A minibinder against a YlxR family protein

A surface that mixes nonpolar side chains, exposed backbone and charged groups poses a problem: a partner must cover the greasy parts without stranding the polar ones away from water. The site studied here, on a YlxR family protein from Bacillota, was such a surface, and its partner was a 90-residue minibinder. All structures and binding outcomes were computed predictions, not measurements.

Target sequence: MRPKHVPVRTCIGCQMRRPKREMIRIVRTPKGEVMVDPTGKRSGRGTYICPVLECLETAFKKNRLGGALDCSIGEEDMKRLRTELEERIHELTIKGPTGGRG

Starting binder: SNYNKGFLLYHRSDPKDKEIYVNIYLKEKDEELEKEIKELLKKLKGKSEEEIEKELKKFIKELRKRGFNVDIGEVELPPRIYFNIFIKKQ

In silico complex, binder last:
């Protein structure tokens, strides 16, 4: 009998596969909004990055984020997303990769 | 704060050793502190994980005495270890 499975995803920054709970989800909602999804419960197309500066920087280069979400992301949204991702990296570093149960 | 500047040190002393990253996030502009951070990271080059952690703790203790709020944590993404440090006033 196998223990509980752990869903894995690929980081668009470093391309490594890791448990999704260890990563930050970025989602494009059905309304077309692109945002950080701290709980992983928001509807829409999602992509993932590891919670480290290297993967954040790489995800913002070469249009990887827009390509992964199949949309164009404007300069203002990119700046907002970067700030949100940095804040999330800080949160996860201090509290660990916990879900939205807080 | 609109000012967010990251500083990165990559360190690997042997191809089979752990890859150590030190990421320092500075929330407010502080040219003197930026110089101190760059000097610290240069000093850490070639040091062991234990020495890096010891020097980081010493640096953080000094910053806290000067009135900085400093958070530190580790993120393990094997074979990589990240020391993430967040610095702001207060």
């Amino acid at each position: 009998m196998r223990p509980k499975h752990v869903p894995v995803r690929t980081c668009i920054g470093c391309q490594m596969r890791r448990p999704k709970r260890e990563m930050i989800r970025i989602v494009r909602t059905p309304k077309g909004e692109v945002m950080v999804d701290p709980t992983g419960k928001r509807s829409g197309r999602g992509t993932y990055i590891c919670p480290v500066l290297e993967c954040l920087e790489t995800a913002f280069k070469k249009n990887r984020l827009g390509g992964a979400l199949d949309c164009s992301i404007g300069e203002e949204d990119m700046k907002r997303l970067r700030t949100e991702l940095e804040e999330r990296i800080h949160e996860l570093t201090i509290k660990g990769p916990t879900g939205g149960r807080g | 704060s609109n000012y967010n500047k990251g500083f990165l040190l990559y360190h690997r002393s042997d191809p089979k050793d752990k890859e150590i990253y030190v990421n320092i996030y500075l929330k407010e502009k502080d040219e003197e502190l930026e110089k101190e951070i760059k000097e610290l990271l240069k000093k850490l080059k070639g040091k062991s994980e234990e020495e890096i952690e010891k020097e980081l703790k010493k640096f953080i203790k000094e910053l806290r005495k000067r009135g900085f709020n400093v958070d530190i944590g580790e993120v393990e993404l094997p074979p990589r270890i990240y020391f993430n440090i967040f610095i702001k006033k207060q």

The starting binder faced the target mainly with its strands. Tyr25, on the second strand, lay against target Leu53. On the third, Asp71 hydrogen-bonded to target His90, Val75 met target Thr93, and Leu77 reached target Arg18, Cys50 and Val52. The fourth contributed Tyr82, Asn84 and Phe86. Each mutant was made from, and compared with, the current lead, meaning the best design up to that point.

Owing to Tyr21Phe and Glu74Asp, the complex was predicted to weaken greatly. These second- and third-strand residues had only grazed target Glu54 and Thr93, respectively, yet without the hydroxyl and with a shorter acid the binder could not be placed reliably. Such marginal contacts did not explain the loss.

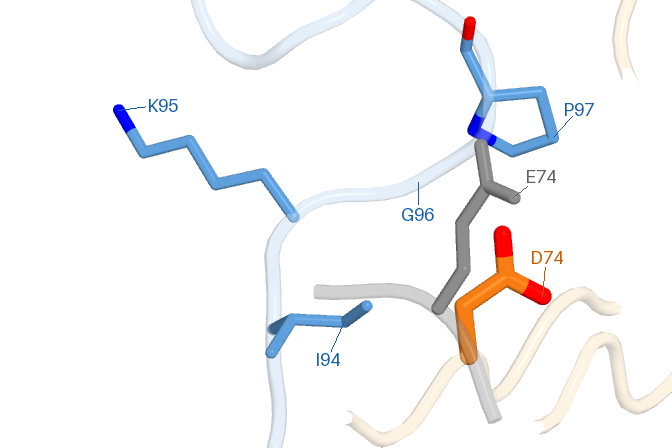
Glu74Asp is shown near target Ile94, Lys95 and Pro97, with the old side chain gray, the new one orange and target residues blue. Only one of the repeated predictions is pictured each time, with dashes for its possible hydrogen bonds; the text counts only contacts that most of the models share.

The computed verdict on Asn23Gln and Asn84Asp was sharply reduced binding. Asn23, on the second strand, had brushed target Leu53, while Asn84 had packed against and hydrogen-bonded to target Thr93. No dependable complex emerged. Burying a carboxylate in place of an amide may have been costly, though the two mutations were not separated.

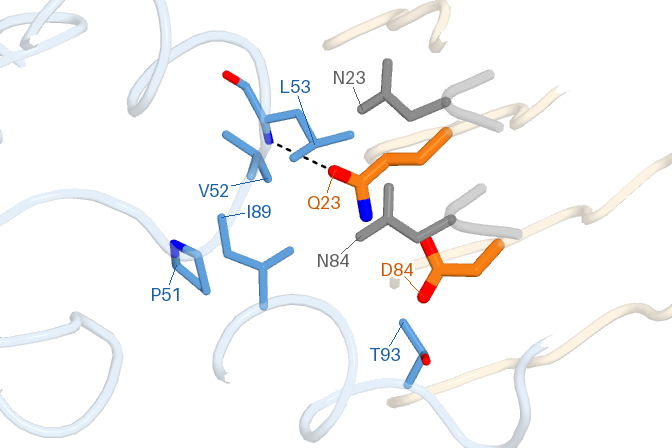
Asn84Asp and Asn23Gln are shown with target Pro51, Leu53 and Thr93.

The binder was changed by Glu19Gly and Pro78Gly. What followed for predicted binding was enhancement. Position 19, on the second strand, had no lasting target contact before or after. In the loop, Gly78 gave up proline's backbone hydrogen bond to target Arg18, and neighboring Leu77 lost its own. The contacts did not account for the gain, but this mutant became the current lead.

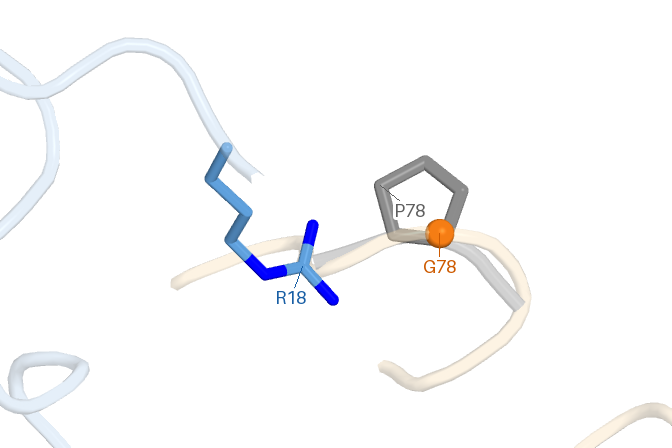
Pro78Gly is shown beside target Arg18.

The predicted binding call for Val75Thr and Tyr82Trp was a heavy loss. Val75 had rested on target Thr93 and Tyr82 on target Val52, and the mutant found no convincing fit. A hydroxyl at the first position or a bulkier ring at the second could have disturbed that packing.

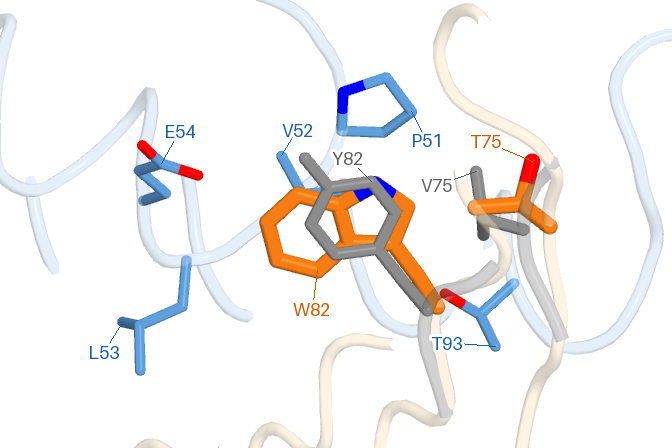
Val75Thr and Tyr82Trp are overlaid on the earlier pose, near target Val52 and Thr93.

With Leu77His and Phe86Tyr, the modelled complex weakened severely and its geometry became uncertain. Leu77 had lain against target Arg18, Cys50 and Val52, and Phe86 against Ile89, His90 and Thr93 of a target helix. Both mutations put polar groups where hydrocarbon had packed, plausibly at a cost in desolvation.

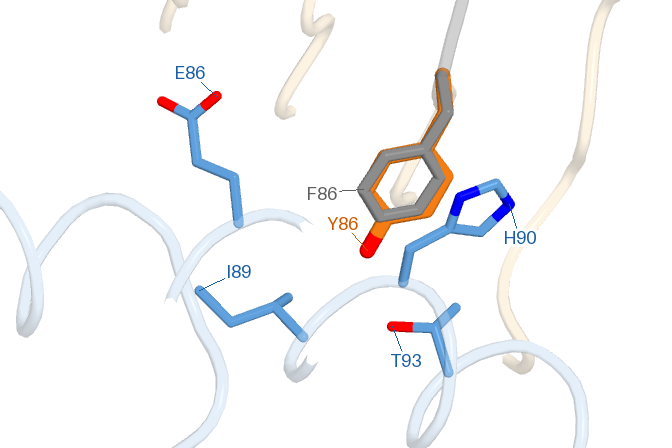
Phe86Tyr is overlaid on the earlier pose, near target Ile89, His90 and Thr93.

The verdict on Leu77Tyr and Tyr82Val was much reduced predicted binding. Both original side chains had pressed on target Val52, and no reliable arrangement replaced theirs. Adding a ring at one position apparently could not make up for removing one at the other.

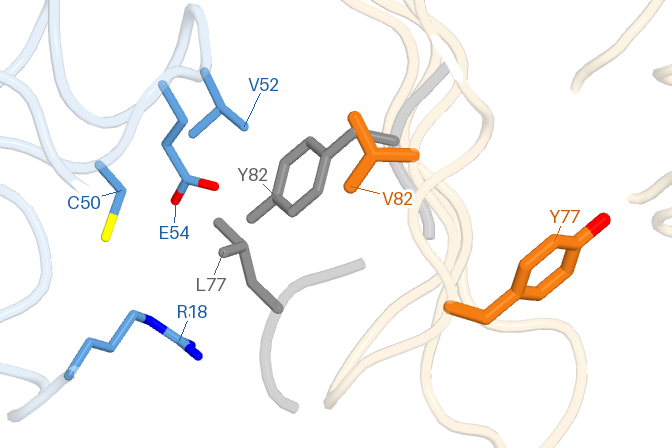
Leu77Tyr and Tyr82Val are overlaid on the earlier pose, near target Arg18, Cys50 and Val52.

The binder was next changed by His11Ala and Tyr25Arg. What followed was severe impairment of computed binding, with no credible placement. His11, in a loop, had made no persistent target contact. Tyr25 had hydrogen-bonded to the backbone of target Leu53 and packed against target Leu53, Glu86 and Ile89, so trading its ring for a flexible cation was the likelier cause.

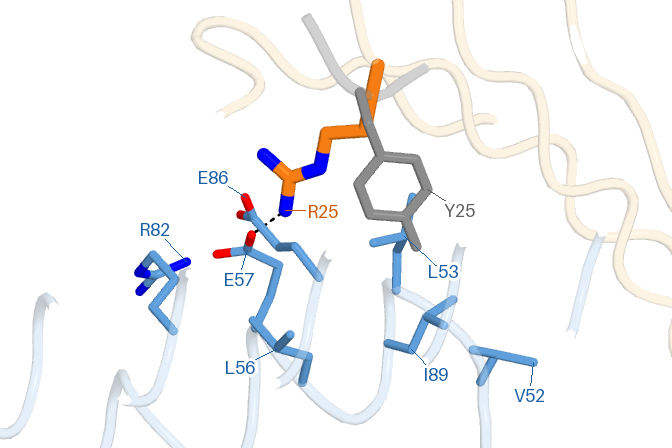
Tyr25Arg is shown among target Leu53, Glu86 and Ile89.

The call for Tyr21Glu and Val75Lys was a large loss of expected binding. Tyr21 had no steady partner in the current lead, whereas Val75 sat on target Thr93. The mutant's position was unresolved, but a long, charged lysine seemed ill suited to that compact contact.

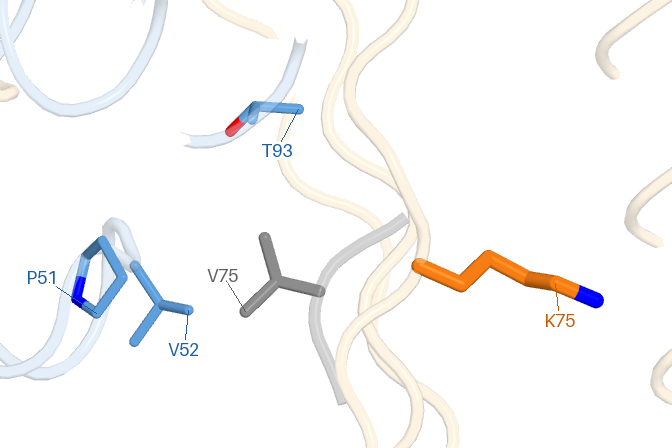
Val75Lys is overlaid on the earlier pose, near target Pro51, Val52 and Thr93.

Owing to Tyr21Glu, Val75Ala and Leu77Phe, the predicted complex weakened greatly and lacked a trustworthy structure. Alanine would offer target Thr93 less surface, and phenylalanine might crowd leucine's place beside target Cys50 and Val52. The new charge at position 21, shared with the previous mutant, could also have contributed.

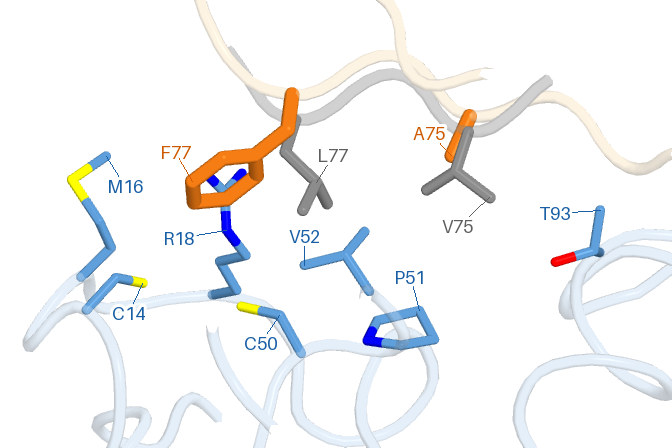
Leu77Phe and Val75Ala are overlaid on the earlier pose, near target Arg18, Cys50, Val52 and Thr93.

The computed verdict on Tyr25Phe and Glu76Pro was improved binding. Phe25 lost the hydrogen bond to the backbone of target Leu53 but kept the packing against target Leu53, Glu86 and Ile89, suggesting that the ring mattered more than the hydroxyl. Position 76 had no lasting target contact in either form, although proline may have stiffened the third strand. Both mutations passed into the current lead.

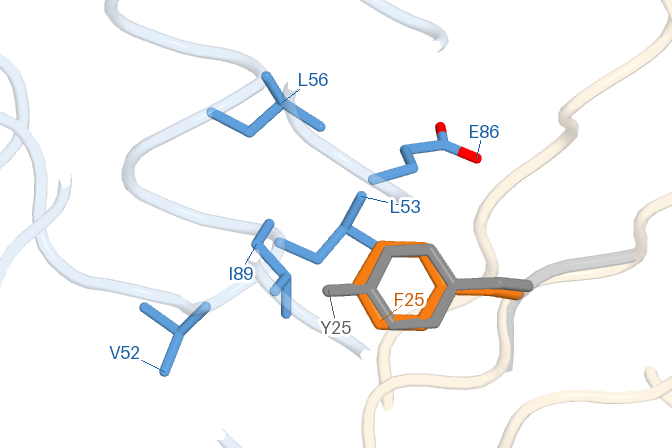
Tyr25Phe is shown among target Leu53, Glu86 and Ile89.

The binder was changed by Leu8Met, Phe25Ile and Val75Ala. Predicted binding was then badly impaired, and no clear binding mode remained. Leu8, on the first strand, had only skimmed target Leu53. The more probable causes were removal of the ring from target Leu53, Glu86 and Ile89 and shrinkage of the side chain facing target Thr93.

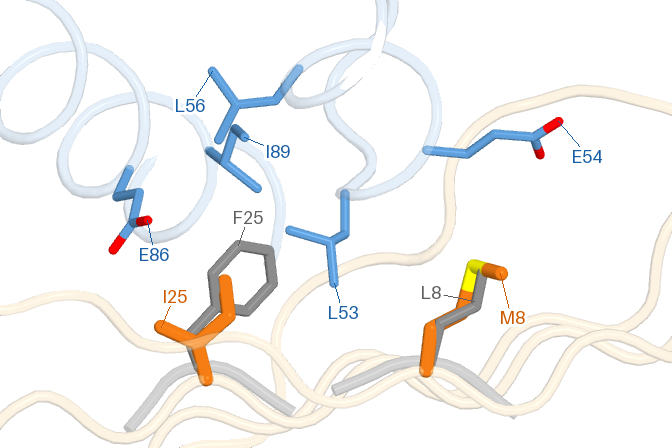
Leu8Met and Phe25Ile are overlaid on the earlier pose, near target Leu53, Glu86 and Ile89.

The predicted binding call for Asn23Thr, Val75Ile and Asn84Met was a loss. Thr23 still packed against target Leu53, while Ile75 met target Pro51 instead of Thr93. Met84 stayed on target Thr93 but lacked asparagine's hydrogen bonds to that residue and to the backbone of target Pro51. As with Asn84Asp, losing the amide was a plausible cause.

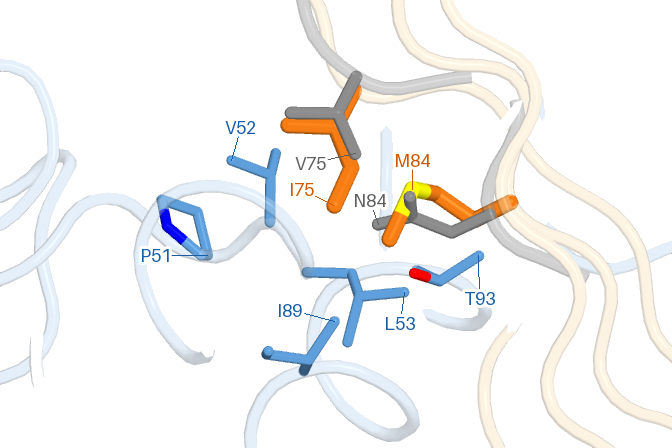
Asn84Met and Val75Ile are shown with target Pro51 and Thr93.

Owing to Leu41Ala, Ile72Phe and Glu74Lys, the modelled complex strengthened greatly. Position 41, in the first helix, had no steady target contact either way. On the third strand, Phe72 brushed target Thr93 where isoleucine had brushed Ile94, and Lys74 lost glutamate's faint touch on target Thr93. The binder as a whole, however, shifted. Its Asp17 gained a salt bridge to target Arg18, Tyr21 settled on target Val52, and Asn23 hydrogen-bonded to the backbone of target Pro51. Asp71 ceased packing against target His90, and Leu77 left target Arg18 and Cys50. The benefit thus appeared indirect and could not be assigned to one mutation. This mutant became the current lead.

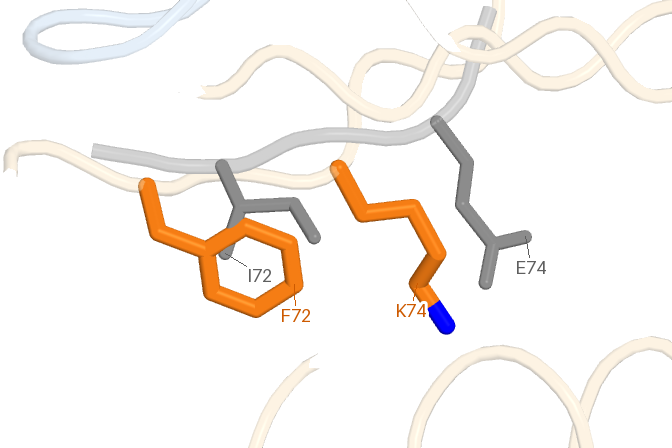
Ile72Phe and Glu74Lys are shown, with no target residue near enough to be drawn.

The verdict on Asn4Gln, Asn23Phe and Phe25Glu was greatly reduced predicted binding. Loop residue Asn4 had packed against target Leu53 and hydrogen-bonded to target Glu86, whereas Gln4 merely grazed target Arg82. Phe23 lay on target Leu53, Glu54 and Glu57 without asparagine's bonds to the target backbone. Glu25 brought a presumably repulsive charge close to target Glu86. The binder moved and lost the Asp17 salt bridge, and new contacts, including a bridge from Lys27 to target Glu86, did not compensate.

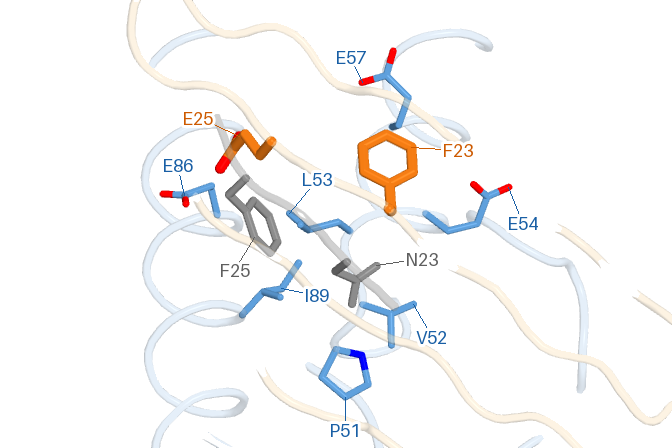
Asn23Phe and Phe25Glu are shown with target Leu53, Glu54, Glu57 and Glu86.

The binder was changed by Asp17Ala, Asn23Tyr and Arg80Met. What followed was strong impairment of computed binding and a shifted pose. Ala17, in a loop, lost the salt bridge to target Arg18. Tyr23 hydrogen-bonded to the target backbone at Leu53 and Glu54 rather than Pro51 and Leu53. On the fourth strand, Met80 still lay against target Arg18 and removed a like charge beside it, but forfeited a salt bridge to target Glu22. The lost ion pairs may have outweighed that relief.

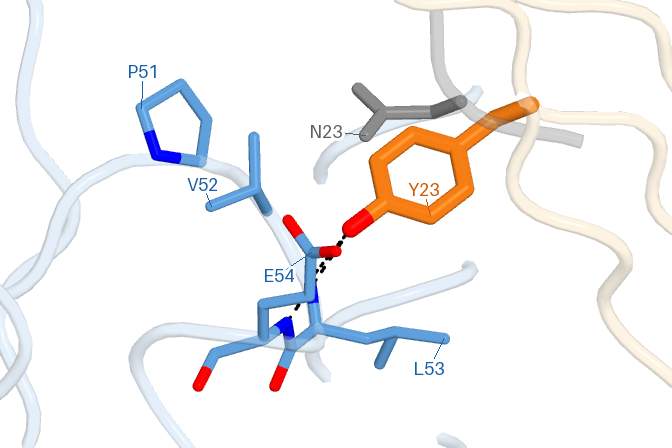
Asn23Tyr is shown along target Pro51, Val52, Leu53 and Glu54.

The predicted binding call for Gly73Val and Leu77His was a large loss. On the third strand, Gly73 had lightly touched target Thr93, and Leu77 by now rested on target Glu22 and Pro97. The mutant could not be placed with confidence. Either added bulk at position 73 or a polar ring at 77 could have been responsible.

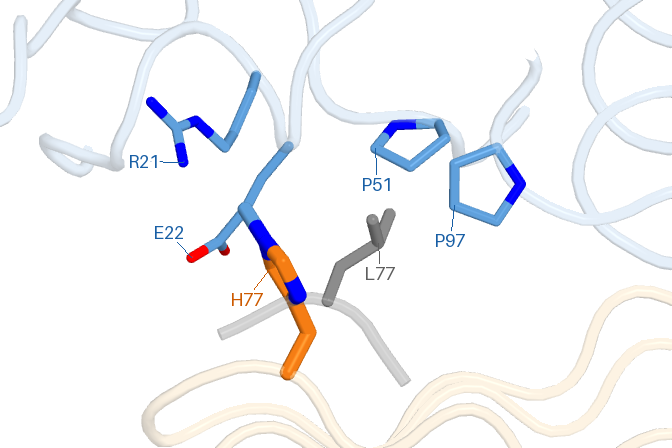
Leu77His is shown with target Arg21, Glu22, Pro51 and Pro97.

The best design overall carried Glu19Gly, Tyr25Phe, Leu41Ala, Ile72Phe, Glu74Lys, Glu76Pro and Pro78Gly. It was predicted to bind far better than the starting binder, through a confidently modelled interface.

Final binder: SNYNKGFLLYHRSDPKDKGIYVNIFLKEKDEELEKEIKELAKKLKGKSEEEIEKELKKFIKELRKRGFNVDFGKVPLGPRIYFNIFIKKQ

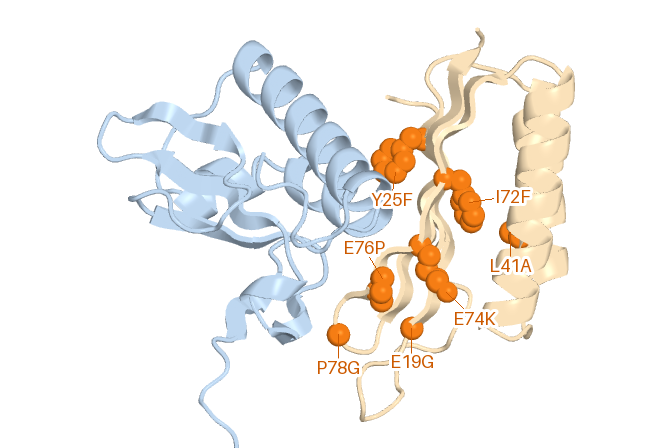
The whole final complex is shown with the target pale blue, the binder pale orange and side chains that differ from the start as orange spheres.

Because mutations always came in groups, the preferences of single positions remained inferences. The predictions favored an aromatic binder face, with Phe25 on target Leu53, Glu86 and Ile89, Phe86 on target Ile89, His90 and Thr93, Tyr21 on target Val52, and Tyr82 on target Pro51. Alongside these they favored aliphatic side chains of moderate size, with Val75 on target Thr93 and Pro97 and Leu77 on target Glu22 and Pro97.

For the polar groups, the predictions favored short amides: Asn4 at target Glu86, Asn23 at the backbone of target Pro51 and Leu53, and Asn84 at target Thr93. Asp17 and Arg80 supplied opposite charges for target Arg18 and Glu22. Mutants fared worse when they replaced those amides, put a charge at position 25, altered Val75 or put a ring at position 77. The predicted gains came from mutants that kept the central rings and amides and mostly changed residues at the edge of the interface or outside it.